# Antibody Fv design against a DUF1902 domain-containing protein

The target is a DUF1902 domain-containing protein: MKPVQFLLRGYAEHKDGVWQAFCIDLCLAVQGESREEVIRKLHEQTYDYLKDIFEGEDYPYAAQLLARKAPLVQRLKYHYLAYREQVSRLRDVFTFKDAMPLKLA

The starting Fv, numbered sequentially along each chain: VH: EVQLQQSGPELVKPGASVKISCKASGYTSTVKNMHWVKQSHGKSLEWVGYTYGSRGNTGYNQKFKSKATLTLDNSSRTAYMELRSLTSEDSAVYYCVRFEFVGLGFTLMYWGQGTTLTVSS VL: DIKMTQSPSSMYASLGERVTITCKASQGIYDLLSWFQQKPGKSPKTLIYRTSNLADGVPSRFSGSGSGQDYSLTISSLEYEDMGIYYCLQLGSLPQTFGAGTKLELK

Folding the sequences together gives this model.
Amino acid sequence: MKPVQFLLRGYAEHKDGVWQAFCIDLCLAVQGESREEVIRKLHEQTYDYLKDIFEGEDYPYAAQLLARKAPLVQRLKYHYLAYREQVSRLRDVFTFKDAMPLKLA
Amino acid sequence: EVQLQQSGPELVKPGASVKISCKASGYTSTVKNMHWVKQSHGKSLEWVGYTYGSRGNTGYNQKFKSKATLTLDNSSRTAYMELRSLTSEDSAVYYCVRFEFVGLGFTLMYWGQGTTLTVSS
Amino acid sequence: DIKMTQSPSSMYASLGERVTITCKASQGIYDLLSWFQQKPGKSPKTLIYRTSNLADGVPSRFSGSGSGQDYSLTISSLEYEDMGIYYCLQLGSLPQTFGAGTKLELK
Repeated sequence: MKPVQFLLRGYAEHKDGVWQAFCIDLCLAVQGESREEVIRKLHEQTYDYLKDIFEGEDYPYAAQLLARKAPLVQRLKYHYLAYREQVSRLRDVFTFKDAMPLKLA
Repeated sequence: EVQLQQSGPELVKPGASVKISCKASGYTSTVKNMHWVKQSHGKSLEWVGYTYGSRGNTGYNQKFKSKATLTLDNSSRTAYMELRSLTSEDSAVYYCVRFEFVGLGFTLMYWGQGTTLTVSS
Repeated sequence: DIKMTQSPSSMYASLGERVTITCKASQGIYDLLSWFQQKPGKSPKTLIYRTSNLADGVPSRFSGSGSGQDYSLTISSLEYEDMGIYYCLQLGSLPQTFGAGTKLELK
């Protein structure tokens, strides 16, 4: 069985005492109390989103839901932050680009 | 064509708890997300929080984190908001709001009919 | 939290008049702004999503514009059925936050 994968791209930032993380390819967002928690929550939310599309009642809307990207300005911010991280370490913001396996039945 | 039907009005005493329900029906029938909004008499609307997905991930406006508990029952297509330690400040109309994702990263909102909560001694 | 400053708080306008309502965000919200209308005793109805897109069934006299921190809703020619309270909502950051509302009344 060949695994299906999704490339989870986005960034997280710490503002006003809370972390928020954004998926730029599906325009999803979560909040959490730590870097680890916010990334875990985003992975879980993204997994549930995709599972509802491929194995759930959202299947008739798959084309629309898979094309739902973040606004252009937010996507540009991701690329800017990814570049900034190559030059310096950032404490209150980071990017991520994680392969996320999908176990579809 | 999503329809959200909330439980009826509540009259409760200070210090009690109440559980408001919101059942989704219509074309998109699963409850994958539900947001909750408080509308105080003559005041702006305030976002309370959300539930999402089969694992019941939640996010709260910090103002409501100690007041509200949000849950989601996907099998019955019903979302719940429990408000505890009620005071007169909690008297308001509460709405559930379903966010429908439309193409190009857009979000369209469908609102329930509202549940009036009156807290009086 | 992102503060949404909505102006005016109330206004009177005549039938056929062009009406403009504004919202200013305290920081950028990535154009993720919705407008909705609420009539007395009724639940809100979405008019505009992502700044400028009309929701299904909303008359073409409604339009939205803006970017960054500054957004507006325009009714090109006011009709009697447009009376009510109008709100903006930012969806760019959690917690999501609303404007204080604009009550639109017939002159």

All structures and binding effects here are computed from modelled interfaces, not measured.

## Heavy L to M at position 104

When introduced into this binder, L to M at heavy position 104 has no predicted effect on binding. In CDR-H3, the leucine grazes target R68 and K69, whereas the more flexible methionine rests against A67, apparently an even trade. The starting design remains the baseline.

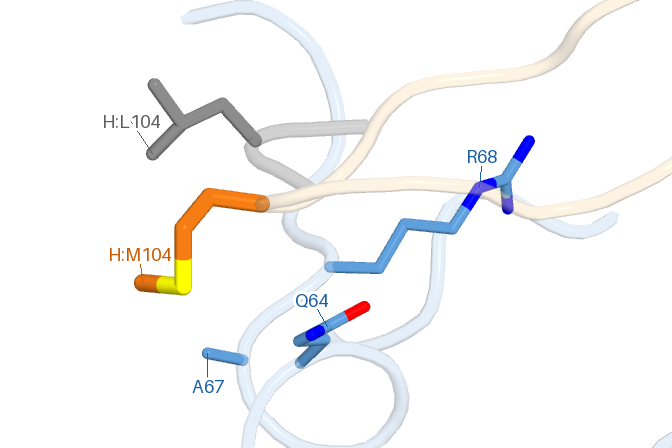
Heavy L to M at 104 beside target Q64, A67 and R68, with the old side chain gray, the new one orange and the target blue. In every panel, a dashed line is a polar contact in that particular model; the description keeps to bonds found in a majority of the models.

## Heavy G to A at 103 and G to N at 105

For G to A at heavy position 103 with G to N at heavy 105, the model expects binding to hold. Both CDR-H3 glycines only brush the target. A103 makes a backbone hydrogen bond to target Q64, N105 lies against R68, and heavy S29 gains a backbone bond to E57. These extra contacts bring no predicted benefit, and neither change is kept.

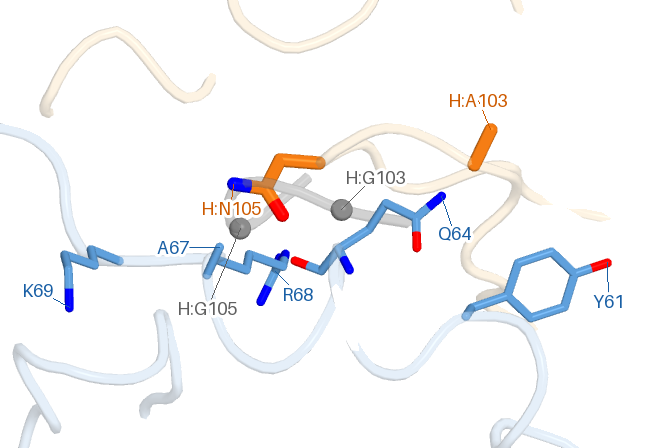
Heavy G to A at 103 and G to N at 105 near target Q64 and R68, with the old binder laid onto the new pose.

## Heavy R to Y at 55 and light Q to Y at 27

The complex bearing R to Y at heavy position 55 and Q to Y at light 27 is predicted to be about as tight as the baseline. In CDR-H2, the tyrosine keeps the arginine's contact with target E44 and reaches D48 along the same helix. In CDR-L1, glutamine's faint contact with target K15 gives way to no consistent contact. The baseline stays.

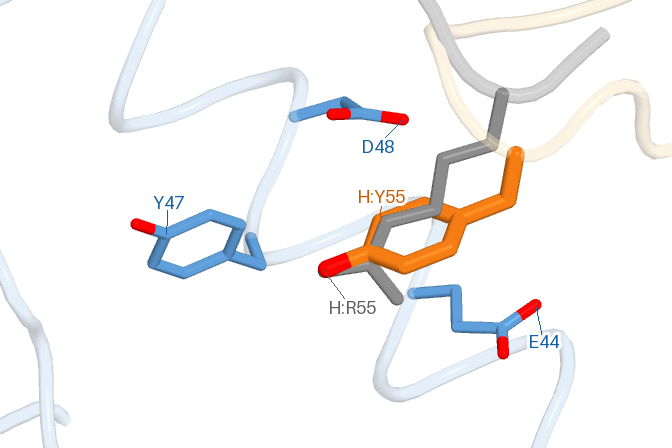
Heavy R to Y at 55 beside target E44, Y47 and D48.

## Heavy Y to F at 52 and light Q to E at 27

Our calculations indicate that Y to F at heavy position 52 with Q to E at light 27 favors complex formation. The CDR-H2 ring sits against target Q45 with or without its hydroxyl. Light E27 turns a glancing contact with target K15 into a salt bridge, though it also lies near the like charge of D16. Charge pairing is a plausible contributor, but neither change is tested alone. This mutant becomes the baseline.

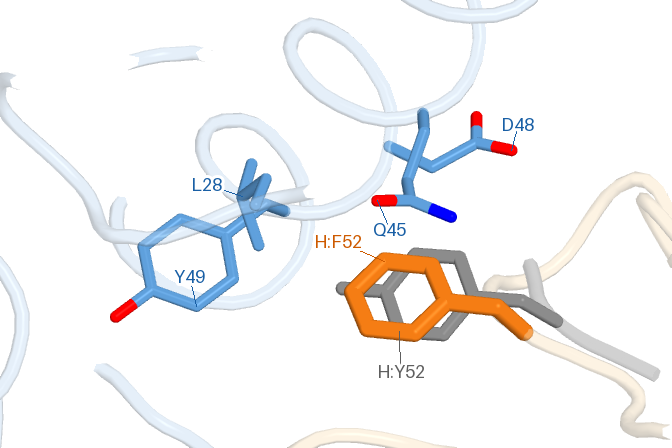
Heavy Y to F at 52 among target L28, Q45, D48 and Y49.

## Light Y to M at position 30

Introduced into the baseline, Y to M at light position 30 produces a predicted loss in binding. This CDR-L1 tyrosine lies against target P71, Q74 and K77 and hydrogen-bonds to K77. Methionine still reaches Q74 and K77 but gives up the proline contact and the bond, suggesting that the site benefits from a broad ring with a polar tip. Tyrosine stays.

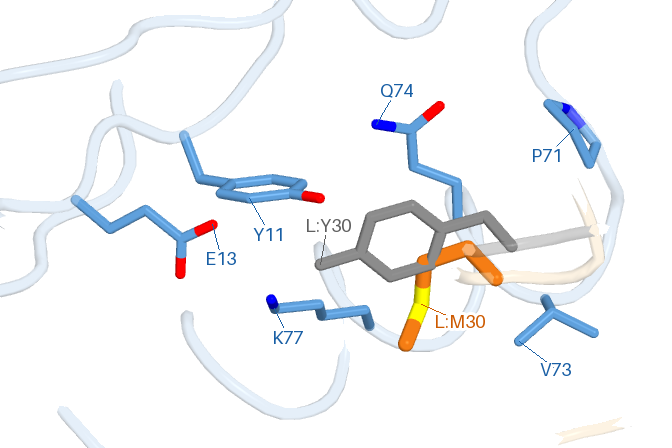
Light Y to M at 30 near target P71, V73, Q74 and K77.

## Heavy T to I at 28 and T to Y at 30

Together, T to I at heavy position 28 and T to Y at heavy 30 impair predicted binding. In CDR-H1, residue 28 skims target Y61 either way, while the bulkier Y30 contacts D58 instead of E57. Light R50 gains a hydrogen bond to the target K69 backbone. These contacts do not clearly explain the loss, and both threonines stay.

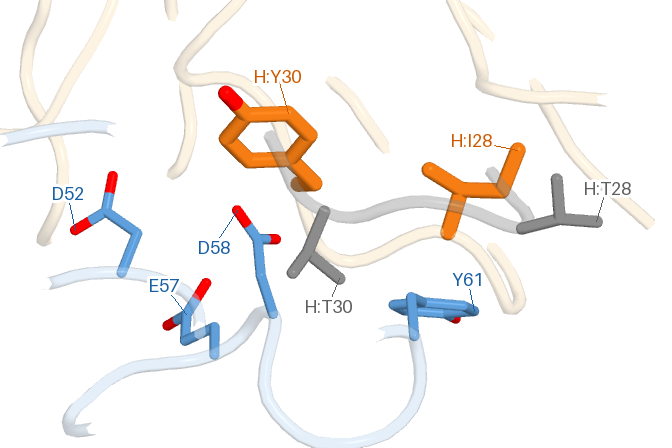
Heavy T to I at 28 and T to Y at 30 near target E57, D58 and Y61.

## Heavy Y to L at 50 and light Y to R at 30

For Y to L at heavy position 50 with Y to R at light 30, the model expects binding to fall sharply. It cannot place this mutant reliably, so the new contacts are unknown. In the baseline, heavy Y50 of CDR-H2 lightly touches target A29, V30, Q31 and Q45. Arginine at light 30 would remove a useful ring and put positive charge near target K77, but either change could be responsible. Both are discarded.

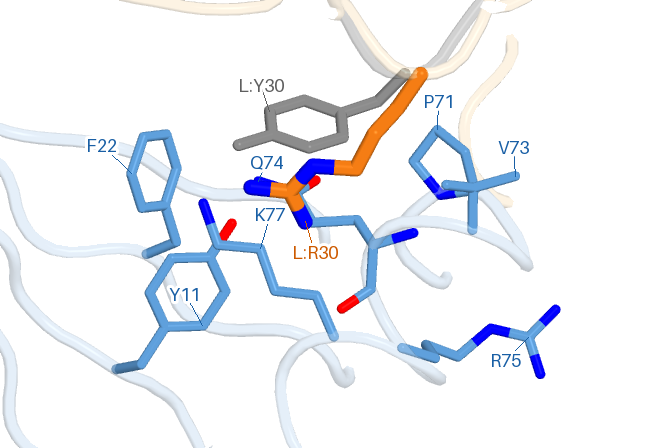
Light Y to R at 30 near target P71, Q74 and K77, with the mutant laid onto the earlier design's pose.

## Heavy Y to S at 50 and T to V at 107

The complex bearing Y to S at heavy position 50 and T to V at heavy 107 is predicted to be far looser than the baseline, again without a trustworthy pose. Valine lacks the hydroxyl that lets T107 in CDR-H3 hydrogen-bond to target R68. This mutant and the previous one both shrink heavy Y50, hinting that its ring matters more than its light contacts imply, though neither isolates it. The baseline stands.

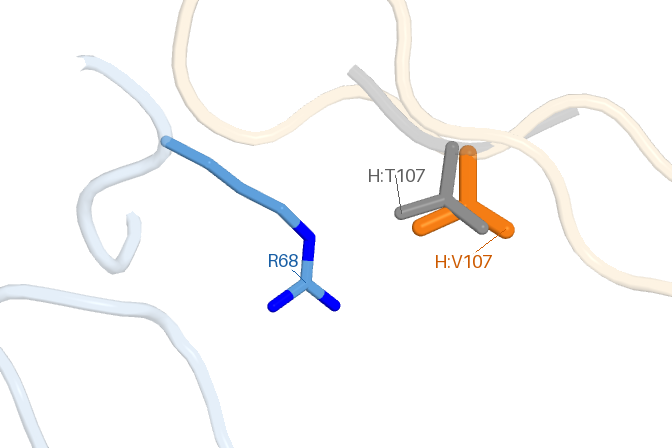
Heavy T to V at 107 beside target R68.

## Heavy F to M at position 101

Our calculations indicate that F to M at heavy position 101 disfavors complex formation. The CDR-H3 phenylalanine rests on target R68. Methionine touches both R68 and L65, and heavy Q62 picks up target V18, so lost contacts are not the explanation. A flat, rigid ring may simply suit the arginine better than a flexible chain does. Phenylalanine is retained.

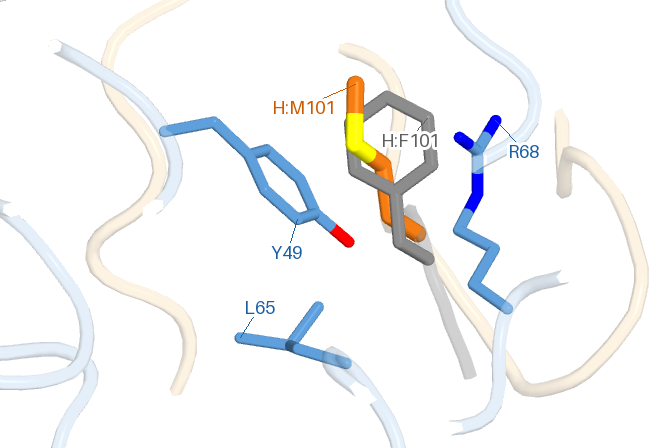
Heavy F to M at 101 among target Y49, L65 and R68.

## Light L to F at position 94

Introduced into the baseline, L to F at light position 94 produces a predicted gain in binding. Both CDR-L3 residues cover target A29, V30 and Q31 and make a backbone hydrogen bond to Q20. The leucine's backbone bond to Q31 disappears, while heavy Y50 gains a bond to the Q31 backbone. The larger, flatter side chain probably covers this strand more fully. This mutant is the new baseline.

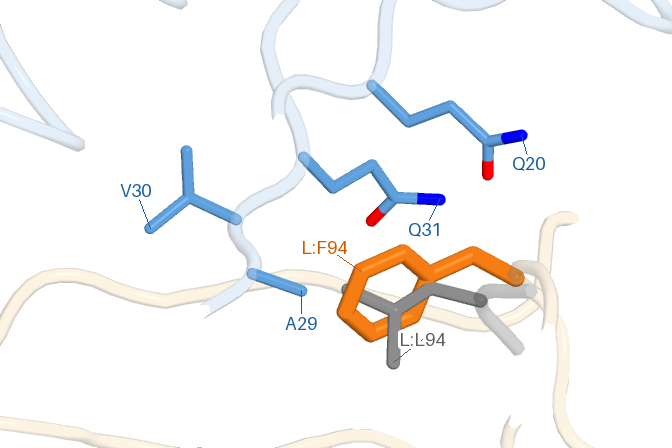
Light L to F at 94 against target Q20, A29, V30 and Q31.

## Heavy G to N at 53 and light F to N at 94

In this binder, G to N at heavy position 53 with F to N at light 94 severely impairs predicted binding, and no dependable pose emerges. Asparagine at light 94 would replace the hydrophobic cover over target A29 to Q31 with a small polar group. At heavy 53, it could crowd the CDR-H2 loop where glycine just reaches target D48. The effects cannot be separated, and neither change is kept.

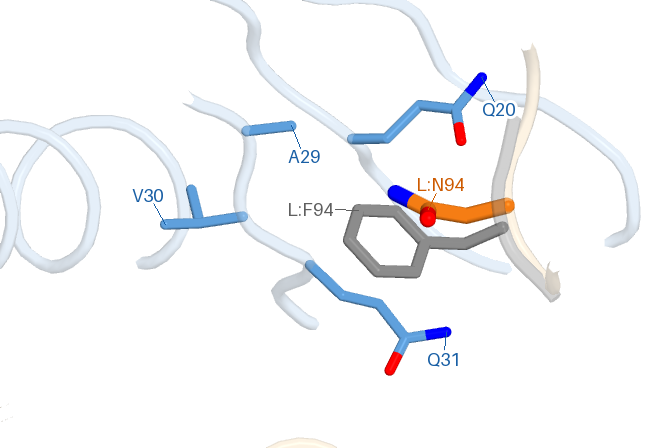
Light F to N at 94 near target Q20, A29, V30 and Q31, with the mutant laid onto the earlier design's pose.

## Heavy F to N at 99 and light Q to R at 96

For F to N at heavy position 99 with Q to R at light 96, the model expects binding to rise. Neither original residue contacts the target consistently, nor does N99 in CDR-H3, and R96 in CDR-L3 only grazes target A29. Elsewhere, heavy R55 switches its salt bridge from target E44 to D48, heavy F106 settles against C27, and heavy F106 and T107 lose their hydrogen bonds to R68. The benefit may therefore be indirect, through repositioned loops. Both changes enter the baseline.

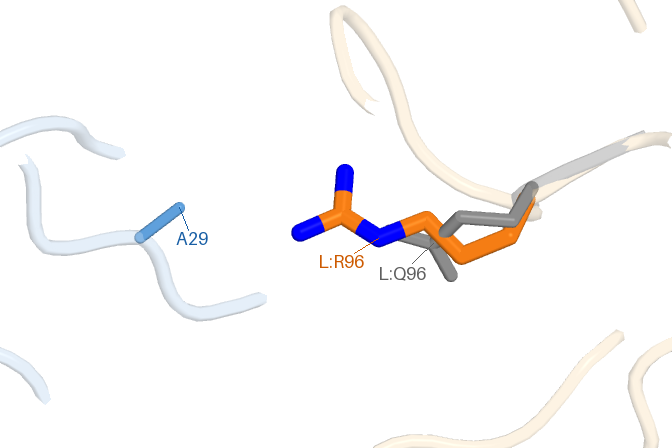
Light Q to R at 96 beside target A29.

## Heavy F to Y at position 101

The complex bearing F to Y at heavy position 101 is predicted to be much like the baseline in strength. Tyrosine keeps the contacts with target Y49 and R68 but not L28. Heavy R55 returns its salt bridge to target E44, and heavy F106 leaves C27. Alongside the methionine result, this suggests that the ring is what counts, with a hydroxyl merely tolerated. F101 stays.

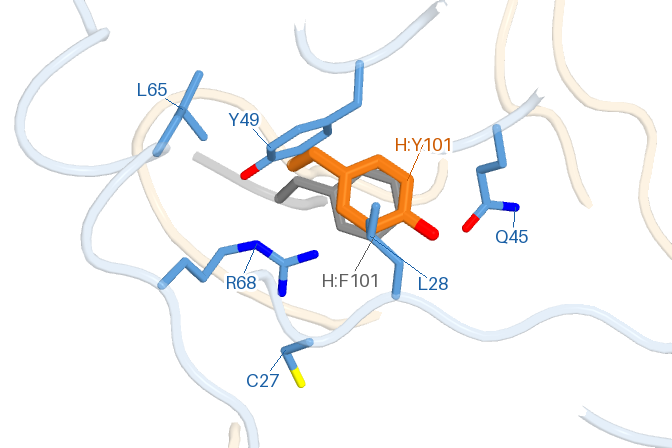
Heavy F to Y at 101 among target L28, Y49 and R68.

## Heavy R to S at 55 and T to F at 58

Our calculations indicate that R to S at heavy position 55 with T to F at heavy 58 is neutral toward complex formation. Serine gives up the salt bridge to target D48 and only skims E44. Residue 58, also in CDR-H2, bonds to target K41 through its backbone, which either side chain allows. Heavy F101 loses contact with target L28 and R68. The contacts do not explain why these losses are tolerated, and the baseline is unchanged.

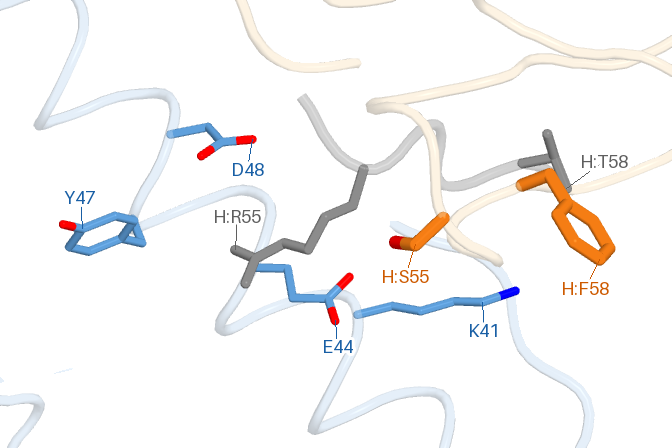
Heavy R to S at 55 and T to F at 58 near target K41, E44 and D48.

## Heavy F to I at position 106

Introduced into the baseline, F to I at heavy position 106 produces no net change in predicted binding. The CDR-H3 ring leans on target C27, whereas isoleucine only brushes C27 and R68. Heavy Y27, T30 and V31 gain contacts with target E57, D58 and Y49, respectively, perhaps offsetting this and the loss of the heavy K32 contact with D52 and the heavy R55 bridge to D48. F106 stays.

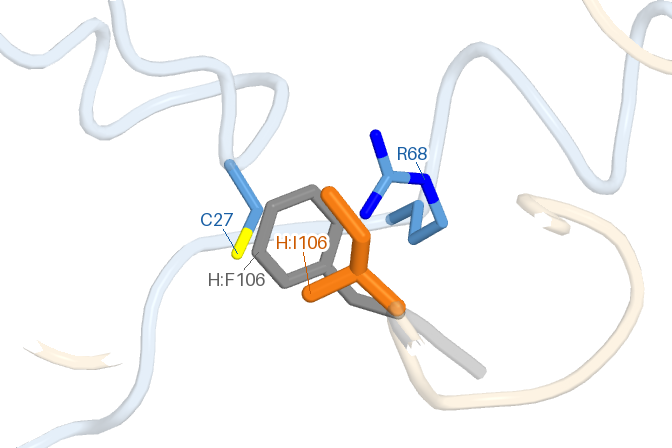
Heavy F to I at 106 beside target C27 and R68.

## The final design and what this target wants

The best design carries heavy Y to F at 52 and F to N at 99, with light Q to E at 27, L to F at 94 and Q to R at 96. It is predicted to bind far better than the start, with a confidently modelled interface.

Final sequence: VH: EVQLQQSGPELVKPGASVKISCKASGYTSTVKNMHWVKQSHGKSLEWVGYTFGSRGNTGYNQKFKSKATLTLDNSSRTAYMELRSLTSEDSAVYYCVRNEFVGLGFTLMYWGQGTTLTVSS VL: DIKMTQSPSSMYASLGERVTITCKASEGIYDLLSWFQQKPGKSPKTLIYRTSNLADGVPSRFSGSGSGQDYSLTISSLEYEDMGIYYCLQLGSFPRTFGAGTKLELK

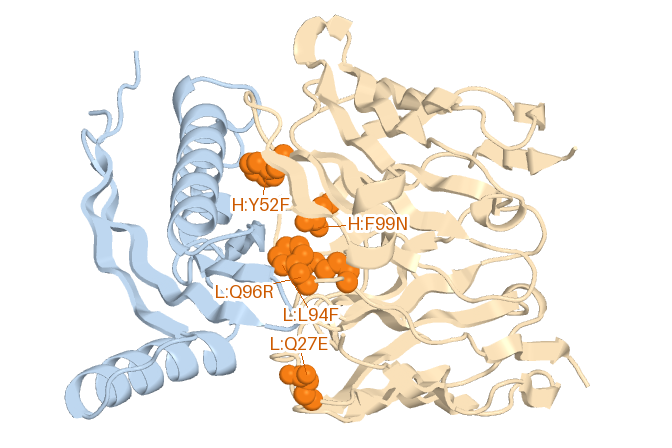
The whole final complex, with the target pale blue, the binder pale orange and side chains that differ from the start as orange spheres.

The predictions most clearly favor aromatic side chains at the sites tested individually: phenylalanine at light 94 over target A29 to Q31, tyrosine at light 30 against Q74 and K77, and phenylalanine or tyrosine at heavy 101 by Y49 and R68. With less certainty, they favor keeping heavy Y50 near target Q31.

They also favor light E27 facing target K15 together with heavy F52 on target Q45, and heavy N99 together with light R96, though each is supported only as a pair. Salt bridges from heavy K32 to target D58 and heavy K65 to target E33 appear in both the starting and final models but are untested. Heavy 55, 58 and 103 to 106 tolerate the substitutions tried, without predicted gain.

The predictions argue against methionine at light 30 or heavy 101. On the evidence of paired changes, they also discourage shrinking heavy 50, enlarging heavy 28 and 30 together, arginine at light 30, and asparagine at both heavy 53 and light 94. Here, well-placed rings appear to matter more than simply adding contacts.